Designing a minibinder against Paracoccus chorismate mutase

This site on Paracoccus chorismate mutase poses a problem of mixed chemistry. Nonpolar side chains on a helix and the following loop lie next to a second helix where alanines sit among acidic, basic and amide groups. A binder has to cover the nonpolar surface while offering partners to any polar groups it takes out of water.

Target sequence: MTDPAPNPAPHPACGPASALPTPDEIARLPDMTALRVAMDGVDRELARLLGVRSRIVDRAAQIKAAAGLPARIDARVEQVAANARRNALAAGYDPDLAETLWRVMMDHFIRQEARVLGETDDC

Starting binder, 67 residues: SSPRKEEIFELFKEYALEKVRKDNSDESEAWIEKVLKEYAKEFRAALDKQPDNLSKDEYIKIMMAFF

Predicted complex (target, then binder):
């Protein structure tokens, strides 16, 4: 133990400012070790949010099943893709990347939902 | 099919028009019309699979779950 840091225990992440670096903090990252620590924190927050999204998708599947609705609603897919582009512009990143990411996620979850509902090839 | 289903289908079209135009006002009219046509087609197919004897409130729940 040649370099123990006296860090306090992490607080629960209730506020966005405590969990995510500002642009100035990013610009001042002193080396790749510090940069990788910051990136790991961002990646954990992304994973947490994707977990929340996944649970909402699971609940949507239950509601659709109860209502006899299909897993895929193409009109809704197009709206969600458009919303992802708009949200990316507001957040300051590439809307083309956002559309790609959201279409991949939607395709994945729709296939997963269809398997649970028994909509895939029956014979 | 049933008169109640036809009433719900007309309500769906009115609601979808308002909702898509509000939510996607930044899109072209051609894009909005295409999405609304797909919504109407997809909802008609889903509604036709429902029992004919549901209450209006039950059909409205199905309609709202579509969005």
């Amino acid at each position: 133990m040649t370099d123990p840091a006296p860090n306090p225990a992490p607080h629960p992440a209730c506020g966005p400012a405590s969990a995510l670096p500002t642009p100035d903090e990013i610009a001042r990252l002193p080396d790749m070790t510090a940069l990788r620590v910051a990136m790991d924190g961002v990646d954990r927050e992304l994973a947490r949010l994707l977990g929340v999204r996944s649970r909402i998708v699971d609940r949507a599947a239950q509601i659709k099943a109860a209502a006899g609705l299909p897993a895929r609603i193409d009109a809704r897919v197009e709206q969600v893709a458009a919303n992802a582009r708009r949200n990316a512009l507001a957040a300051g990143y590439d809307p083309d990347l956002a559309e790609t990411l959201w279409r991949v996620m939607m395709d994945h979850f729709i296939r997963q939902e269809a398997r649970v509902l028994g909509e895939t090839d029956d014979c | 099919s049933s008169p109640r289903k036809e009433e719900i289908f007309e309500l769906f079209k009115e609601y979808a028009l308002e909702k898509v135009r509000k939510d996607n006002s930044d899109e072209s009219e051609a894009w909005i019309e295409k999405v609304l046509k797909e919504y109407a087609k997809e909802f008609r197919a889903a509604l036709d699979k429902q029992p004919d004897n549901l209450s209006k409130d039950e059909y409205i729940k199905i309609m709202m779950a579509f969005f």

All structures and effects on binding here are computed rather than measured, and rest on how a structure prediction model judges the interface.

At the start, binder helix 2 lays Trp31, Glu38, Tyr39 and Glu42 along the target from Ile73 to Ala82. Binder Asp23, Asn24 and Asp26 make polar contacts around target Gln79, Asn83 and Arg86, while binder Gln50, Ile62 and Phe66 meet the stretch from target Ala67 to Ile73. Each trial is built on and compared with the best design so far, called the reference.

Trial 1 changes glutamate 42 to histidine and isoleucine 62 to valine, and the design is predicted to bind far worse. In the reference, binder Glu42 rests on target Ile73 and Asp74 and hydrogen bonds to the backbone of Asp74 and Ala75. Binder Ile62, on helix 3, covers target Ala67 and Leu69. The variant cannot be placed reliably, so its contacts are unknown. Histidine may miss the backbone groups, and the smaller valine may leave nonpolar surface exposed.

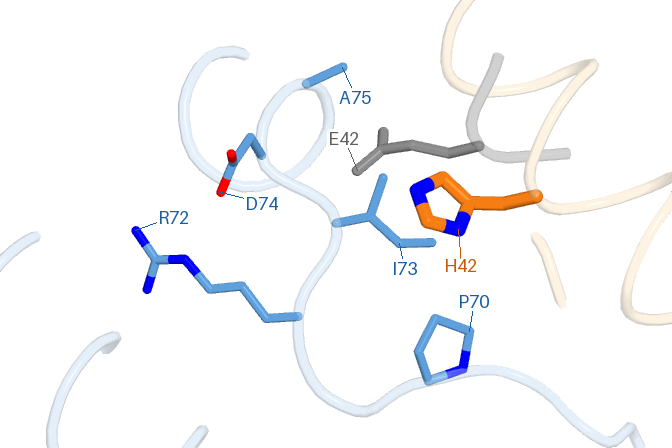
Glutamate 42 (gray) to histidine (orange), with target Pro70, Arg72, Ile73, Asp74 and Ala75 in blue. Throughout, dashed lines are the polar contacts of just the one model drawn; the text goes by what most predictions agree on, which may be fewer bonds.

Trial 2 changes aspartate 26 to threonine, valine 35 to tryptophan and glutamate 42 to valine, for a large predicted loss. No dependable pose emerges. Threonine cannot keep the salt bridge from binder loop residue Asp26 to target Arg86, and a valine side chain cannot hydrogen bond as Glu42 does. Tryptophan may also crowd target Ala75, Glu78 and Gln79, which Val35 on binder helix 2 only grazes.

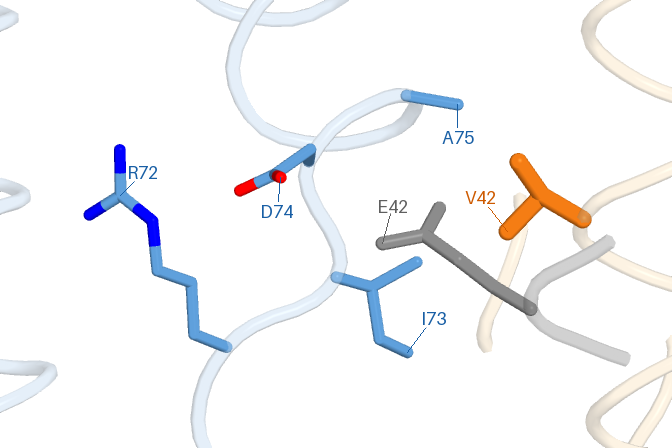
Glutamate 42 to valine, with target Arg72, Ile73, Asp74 and Ala75.

Trial 3 changes glutamate 38 to aspartate and glutamate 42 to aspartate, and predicted binding is reduced. Both replacements keep the charge but shorten the side chain by a carbon. The docking is uncertain, but reach is a plausible cause: binder Glu38 extends to target Ala75, and Glu42 to the target backbone.

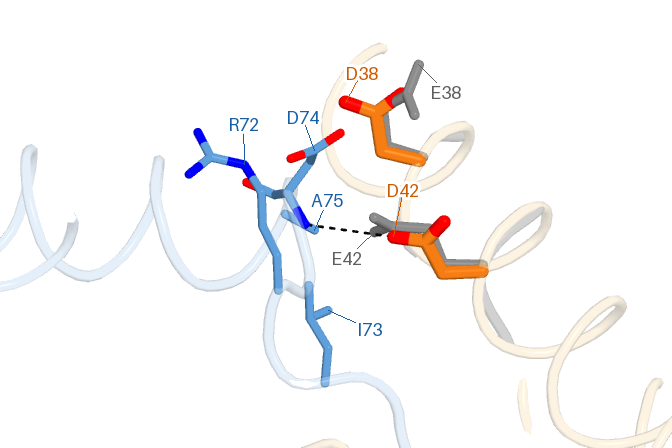
Glutamates 38 and 42 to aspartate, with target Arg72, Ile73, Asp74 and Ala75.

Trial 4 changes valine 20 to asparagine, aspartate 26 to glutamine and isoleucine 62 to tyrosine, and is far inferior by the score. With no trustworthy pose, several explanations remain. Val20 on binder helix 1 only brushes target Gln79, so a polar residue there might instead disturb the binder's fold. Glutamine gives up the charge that pairs with target Arg86, and tyrosine may be too bulky beside target Ala67 and Leu69.

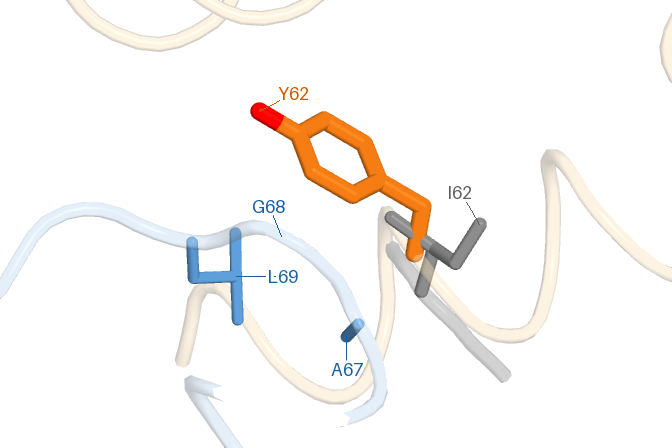
Isoleucine 62 to tyrosine, with target Ala67, Gly68 and Leu69.

Trial 5 changes glutamine 50 to arginine and phenylalanine 66 to tyrosine, and the design is predicted to bind much more weakly. Binder loop residue Gln50 hydrogen bonds to the backbone of target Ala67, and Phe66 on helix 3 lies against target Leu69 and Ile73. The variant's position is unresolved. Arginine may not reproduce that bond, and burying a tyrosine hydroxyl among hydrocarbons would be costly.

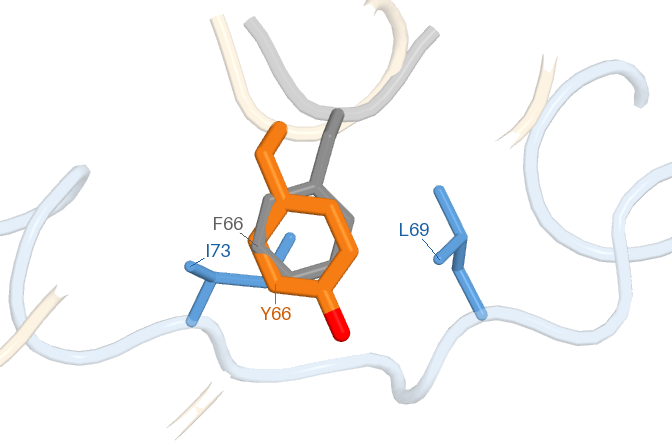
Phenylalanine 66 to tyrosine, with target Leu69 and Ile73.

Trial 6 changes asparagine 24 to glutamine and phenylalanine 67 to leucine, and predicted binding is improved. In the binder's loop, Gln24 keeps the hydrogen bonds to target Gln79 and Asn83, and its longer chain also rests against Gln79. At the binder's C terminus, leucine skims target Arg76 just as phenylalanine does. The added packing may help, but neither replacement is tested alone. Both enter the reference.

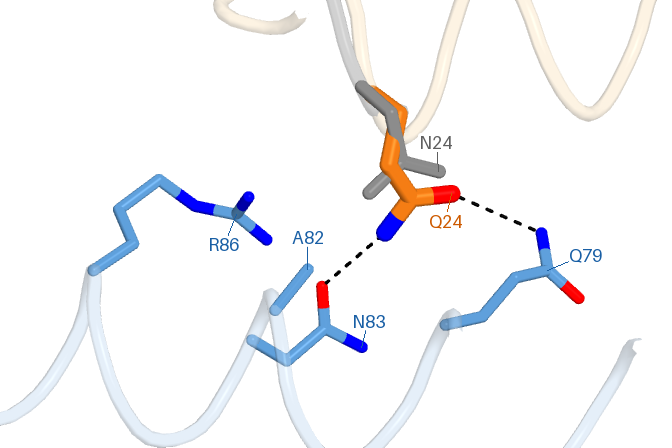
Asparagine 24 to glutamine, with target Gln79, Ala82, Asn83 and Arg86.

Trial 7 changes valine 20 to histidine and leucine 67 to phenylalanine, and predicted binding is greatly reduced. No reliable complex forms in the model, and the old residues' faint contacts with target Gln79 and Arg76 do not explain why. Because the starting design accommodates Phe67, histidine is the likelier cause.

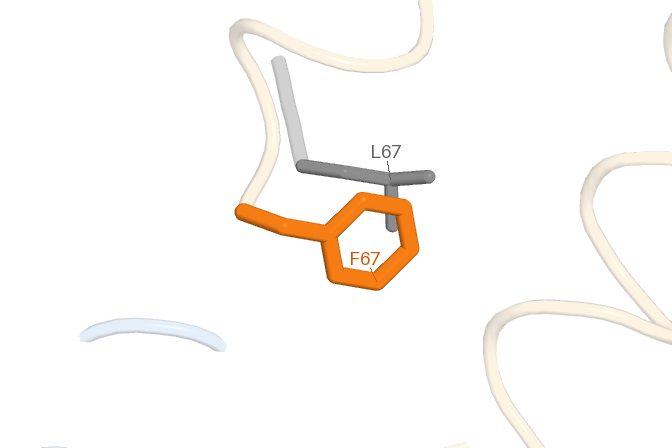
Leucine 67 to phenylalanine, with no target residue close enough to draw.

Trial 8 changes valine 20 to phenylalanine, aspartate 23 to arginine and glutamine 50 to methionine, for a large predicted loss. The pose is again uncertain. Methionine lacks the amide with which binder Gln50 now bonds to the backbone of target Ala67 and Gly68. Arginine on helix 1 could be repelled by target Arg86, which Asp23 lightly touches, and phenylalanine may overfill the valine's space.

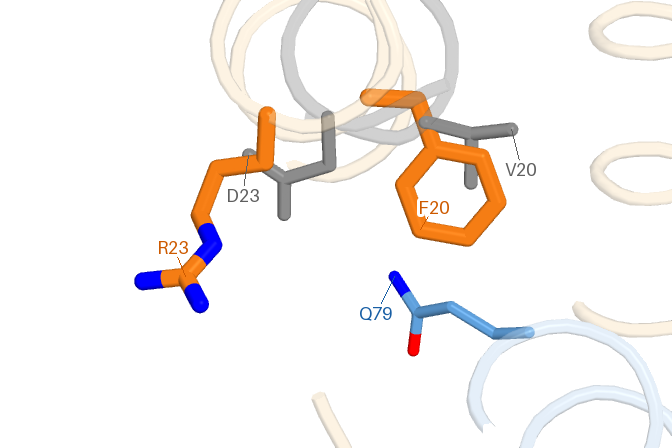
Aspartate 23 to arginine and valine 20 to phenylalanine, with target Gln79.

Trial 9 changes aspartate 23 to glutamate and glutamate 38 to aspartate, and predicted binding is essentially unchanged. Binder Glu23 gains a hydrogen bond to target Gln79 and a backbone hydrogen bond to Arg86. However, binder Asp38 scarcely reaches target Ala75, and binder Lys19 comes near the like charge of target Arg76. Gains and losses may cancel, and the reference stands. That Asp38 is tolerated here hints that Asp42 contributes to the loss in trial 3.

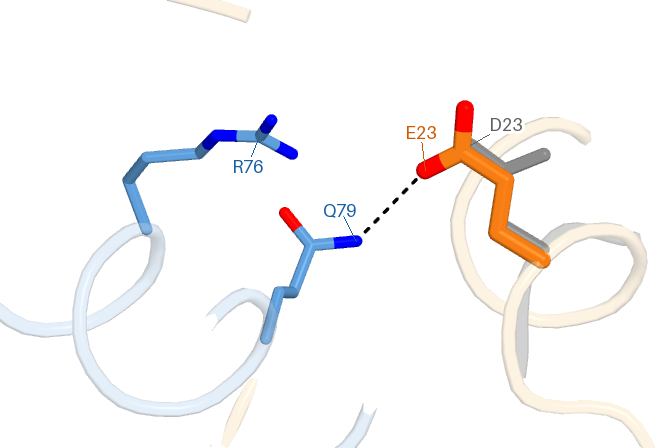
Aspartate 23 to glutamate, with target Arg76 and Gln79.

Trial 10 changes glutamine 24 to asparagine and glutamate 38 to methionine, and the design is predicted to bind better. Binder Asn24 gives up packing against target Gln79 but still hydrogen bonds to Gln79 and Asn83. Where binder Glu38 rests on target Ala75 alone, Met38 spreads across Asp74, Ala75 and Glu78. A flexible, uncharged chain plausibly suits an alanine flanked by acids, although its effect is not isolated. Both replacements carry forward.

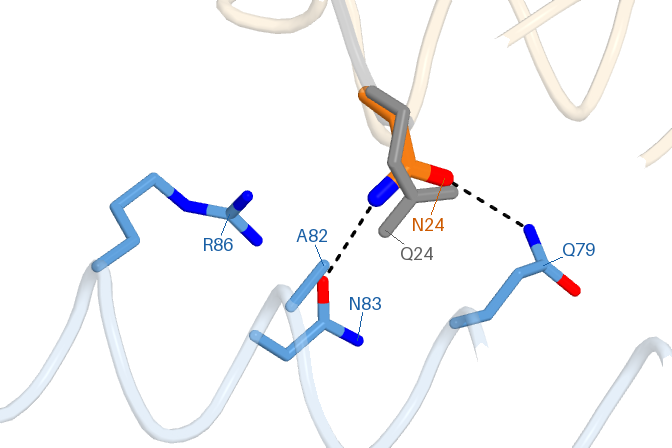
Glutamine 24 to asparagine, with target Gln79, Ala82, Asn83 and Arg86.

Trial 11 changes glutamate 42 to glutamine and alanine 46 to valine, and is about level by the score. Binder Gln42 removes a negative charge beside target Asp74 and bonds to the backbone of Arg72 and Asp74, though without glutamate's packing. Val46, also on helix 2, covers target Leu69 and Pro70, where alanine hardly reaches Leu69. Elsewhere, binder Gln50 loses its backbone bonds and Ile62 its packing against target Leu69, which may offset any benefit. Neither replacement is kept.

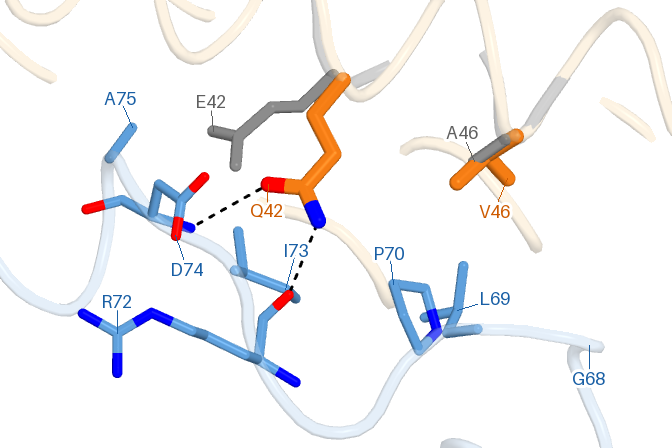
Glutamate 42 to glutamine and alanine 46 to valine, with target residues including Leu69, Pro70, Arg72 and Asp74.

Trial 12 changes tryptophan 31 to threonine and tyrosine 39 to serine, and the design is predicted to bind far worse. In the reference, binder Trp31 covers target Glu78, Gln79 and Ala82, while Tyr39 lies on target Ala75 and Gln79 and hydrogen bonds to the latter. The variant has no convincing placement, probably because small side chains cannot supply the surface of these rings.

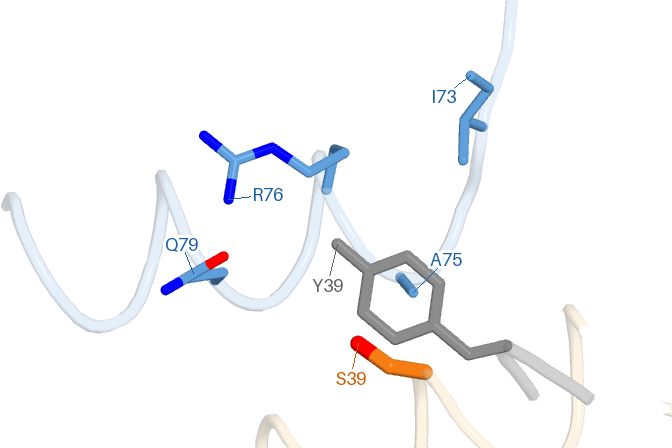
Tyrosine 39 to serine, with target Ile73, Ala75, Arg76 and Gln79.

Trial 13 changes glutamate 42 to tryptophan and phenylalanine 66 to tryptophan, and predicted binding is sharply reduced. Both original binder residues press on target Ile73, so the larger rings may compete for room, and tryptophan cannot accept hydrogen bonds as glutamate does. The variant gives no firm pose against which to check this.

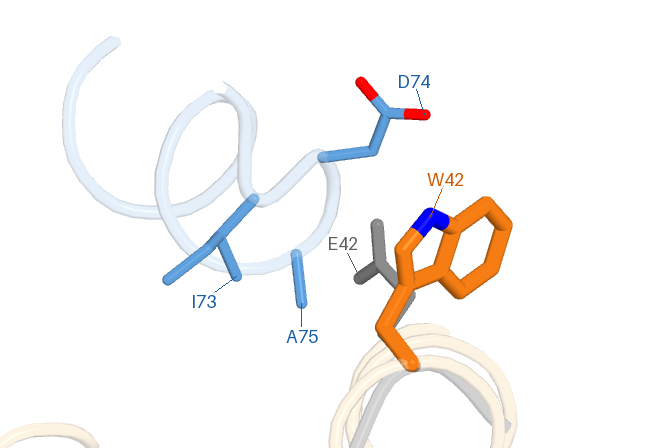
Glutamate 42 to tryptophan, overlaid on the reference pose, with target Ile73, Asp74 and Ala75.

Trial 14 changes glutamate 27 to glutamine, glutamate 42 to glutamine and alanine 65 to leucine, and the design is predicted to bind more tightly. Binder Gln42 bonds to the backbone of target Arg72 and Asp74, this time keeping the packing against Ile73 and Asp74. Leu65 on helix 3 settles on target Ile63, which alanine only grazes, while loop residue Gln27 merely brushes target Ala82 and Arg86.

Elsewhere, target Arg86 gains a hydrogen bond from binder Asn24 and packing from Asp26, and binder Val35 closes on target Ala75. Binder Tyr39 and Ile62 lose packing against target Gln79 and Leu69 respectively, and Gln50 loses its bond to target Gly68. Since Gln42 brings no net gain in trial 11, Leu65 is a plausible contributor, but credit cannot be divided. All three replacements join the reference.

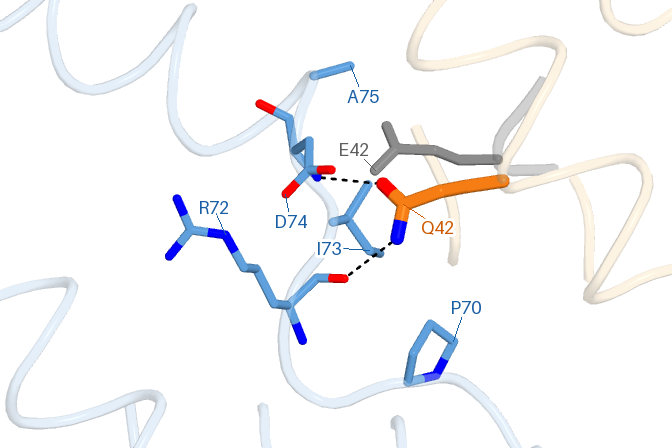
Glutamate 42 to glutamine, with target Pro70, Arg72, Ile73, Asp74 and Ala75.

Trial 15 changes valine 35 to phenylalanine and glutamine 50 to valine, and is far inferior by the score. Binder Val35 now fits against target Ala75 and Gln79, so a ring could push the helices apart, and valine cannot supply Gln50's bond to the backbone of target Ala67. Both ideas are tentative, since the docking is unresolved.

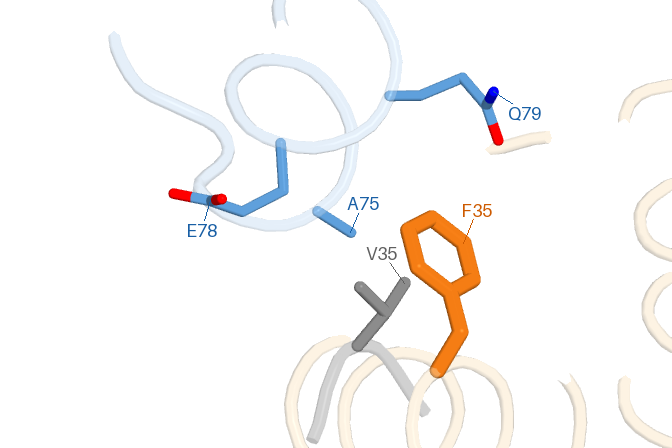
Valine 35 to phenylalanine, with target Ala75, Glu78 and Gln79.

Trial 16 changes aspartate 23 to glutamate and leucine 65 to glutamine, for a large predicted loss. Binder Gln65 only skims target Ile63, Ala67 and Leu69, giving up leucine's close fit on Ile63. Binder Glu23 stays marginal, near target Gln79 and Arg86. As Glu23 is tolerated in trial 9, the likelier cause is a polar amide facing a nonpolar patch.

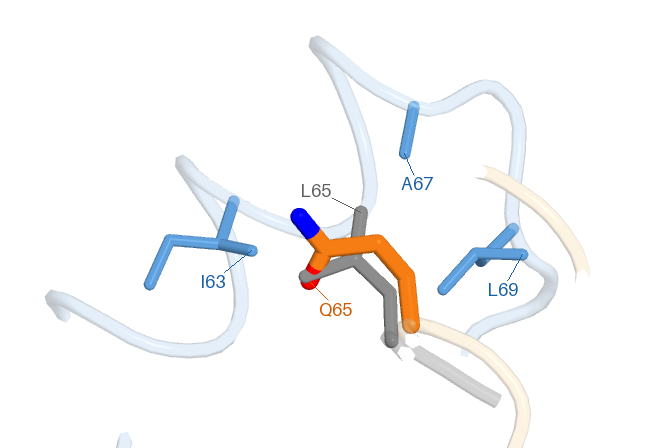
Leucine 65 to glutamine, with target Ile63, Ala67 and Leu69.

Trial 17 changes tyrosine 39 to asparagine, glutamine 42 to phenylalanine and isoleucine 62 to phenylalanine, and the design is predicted to bind much more weakly. Its contacts cannot be read with confidence. Asparagine probably falls short of target Ala75 and Gln79, and Phe42 has no side-chain group to bond to the target backbone. Binder Ile62 now hardly meets target Leu69, so a ring there might instead upset the binder's own packing.

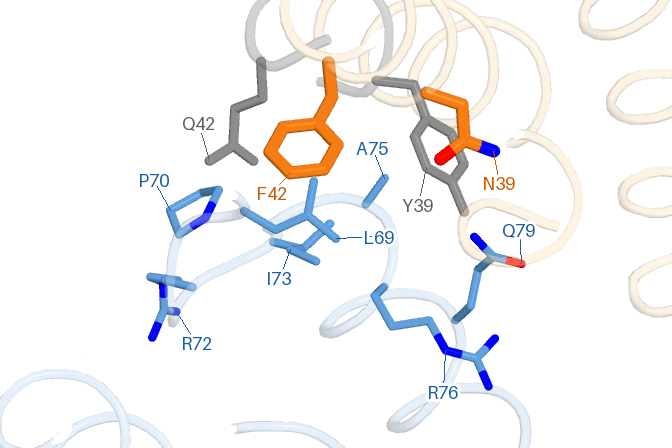
Glutamine 42 to phenylalanine and tyrosine 39 to asparagine, with target residues including Arg72, Ile73, Ala75 and Gln79.

The best design overall comes from trial 14. It is predicted to bind far better than the start, with a confidently modelled interface, and differs from it by Gln27, Met38, Gln42, Leu65 and Leu67.

Final sequence: SSPRKEEIFELFKEYALEKVRKDNSDQSEAWIEKVLKMYAKQFRAALDKQPDNLSKDEYIKIMMLFL

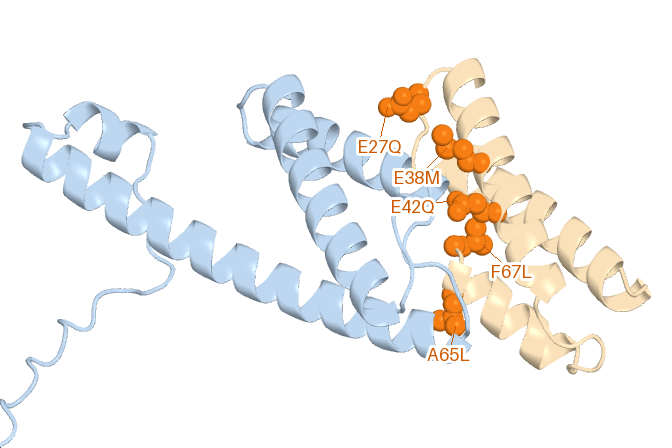
The final complex, with the target pale blue, the binder pale orange and side chains that differ from the start as orange spheres.

The predictions favor a binder whose helix 2 covers the target helix with uncharged side chains: aromatic Trp31 and Tyr39 around target Gln79, a compact Val35, and a flexible Met38 between target Asp74 and Glu78. At binder position 42 they favor glutamine or glutamate, long and polar enough to bond to the backbone around target Asp74. On helix 3, nonpolar Leu65 and Phe66 suit target Ile63, Leu69, Pro70 and Ile73. Polar contacts complete the modelled interface, pairing binder Asn24 with target Gln79 and Arg86, binder Asp26 with target Arg86, binder Lys34 with target Glu78, and binder Gln50 with the backbone of target Ala67.

In the binder, the predictions disfavor shrinking the rings at 31 and 39, placing aromatics at 35 or 62, using short or aromatic side chains at 42, making 65 polar, enlarging Phe66, and replacing Val20, Asp26 or Gln50. Every trial combines replacements, so each of these cautions is an inference from changes made together.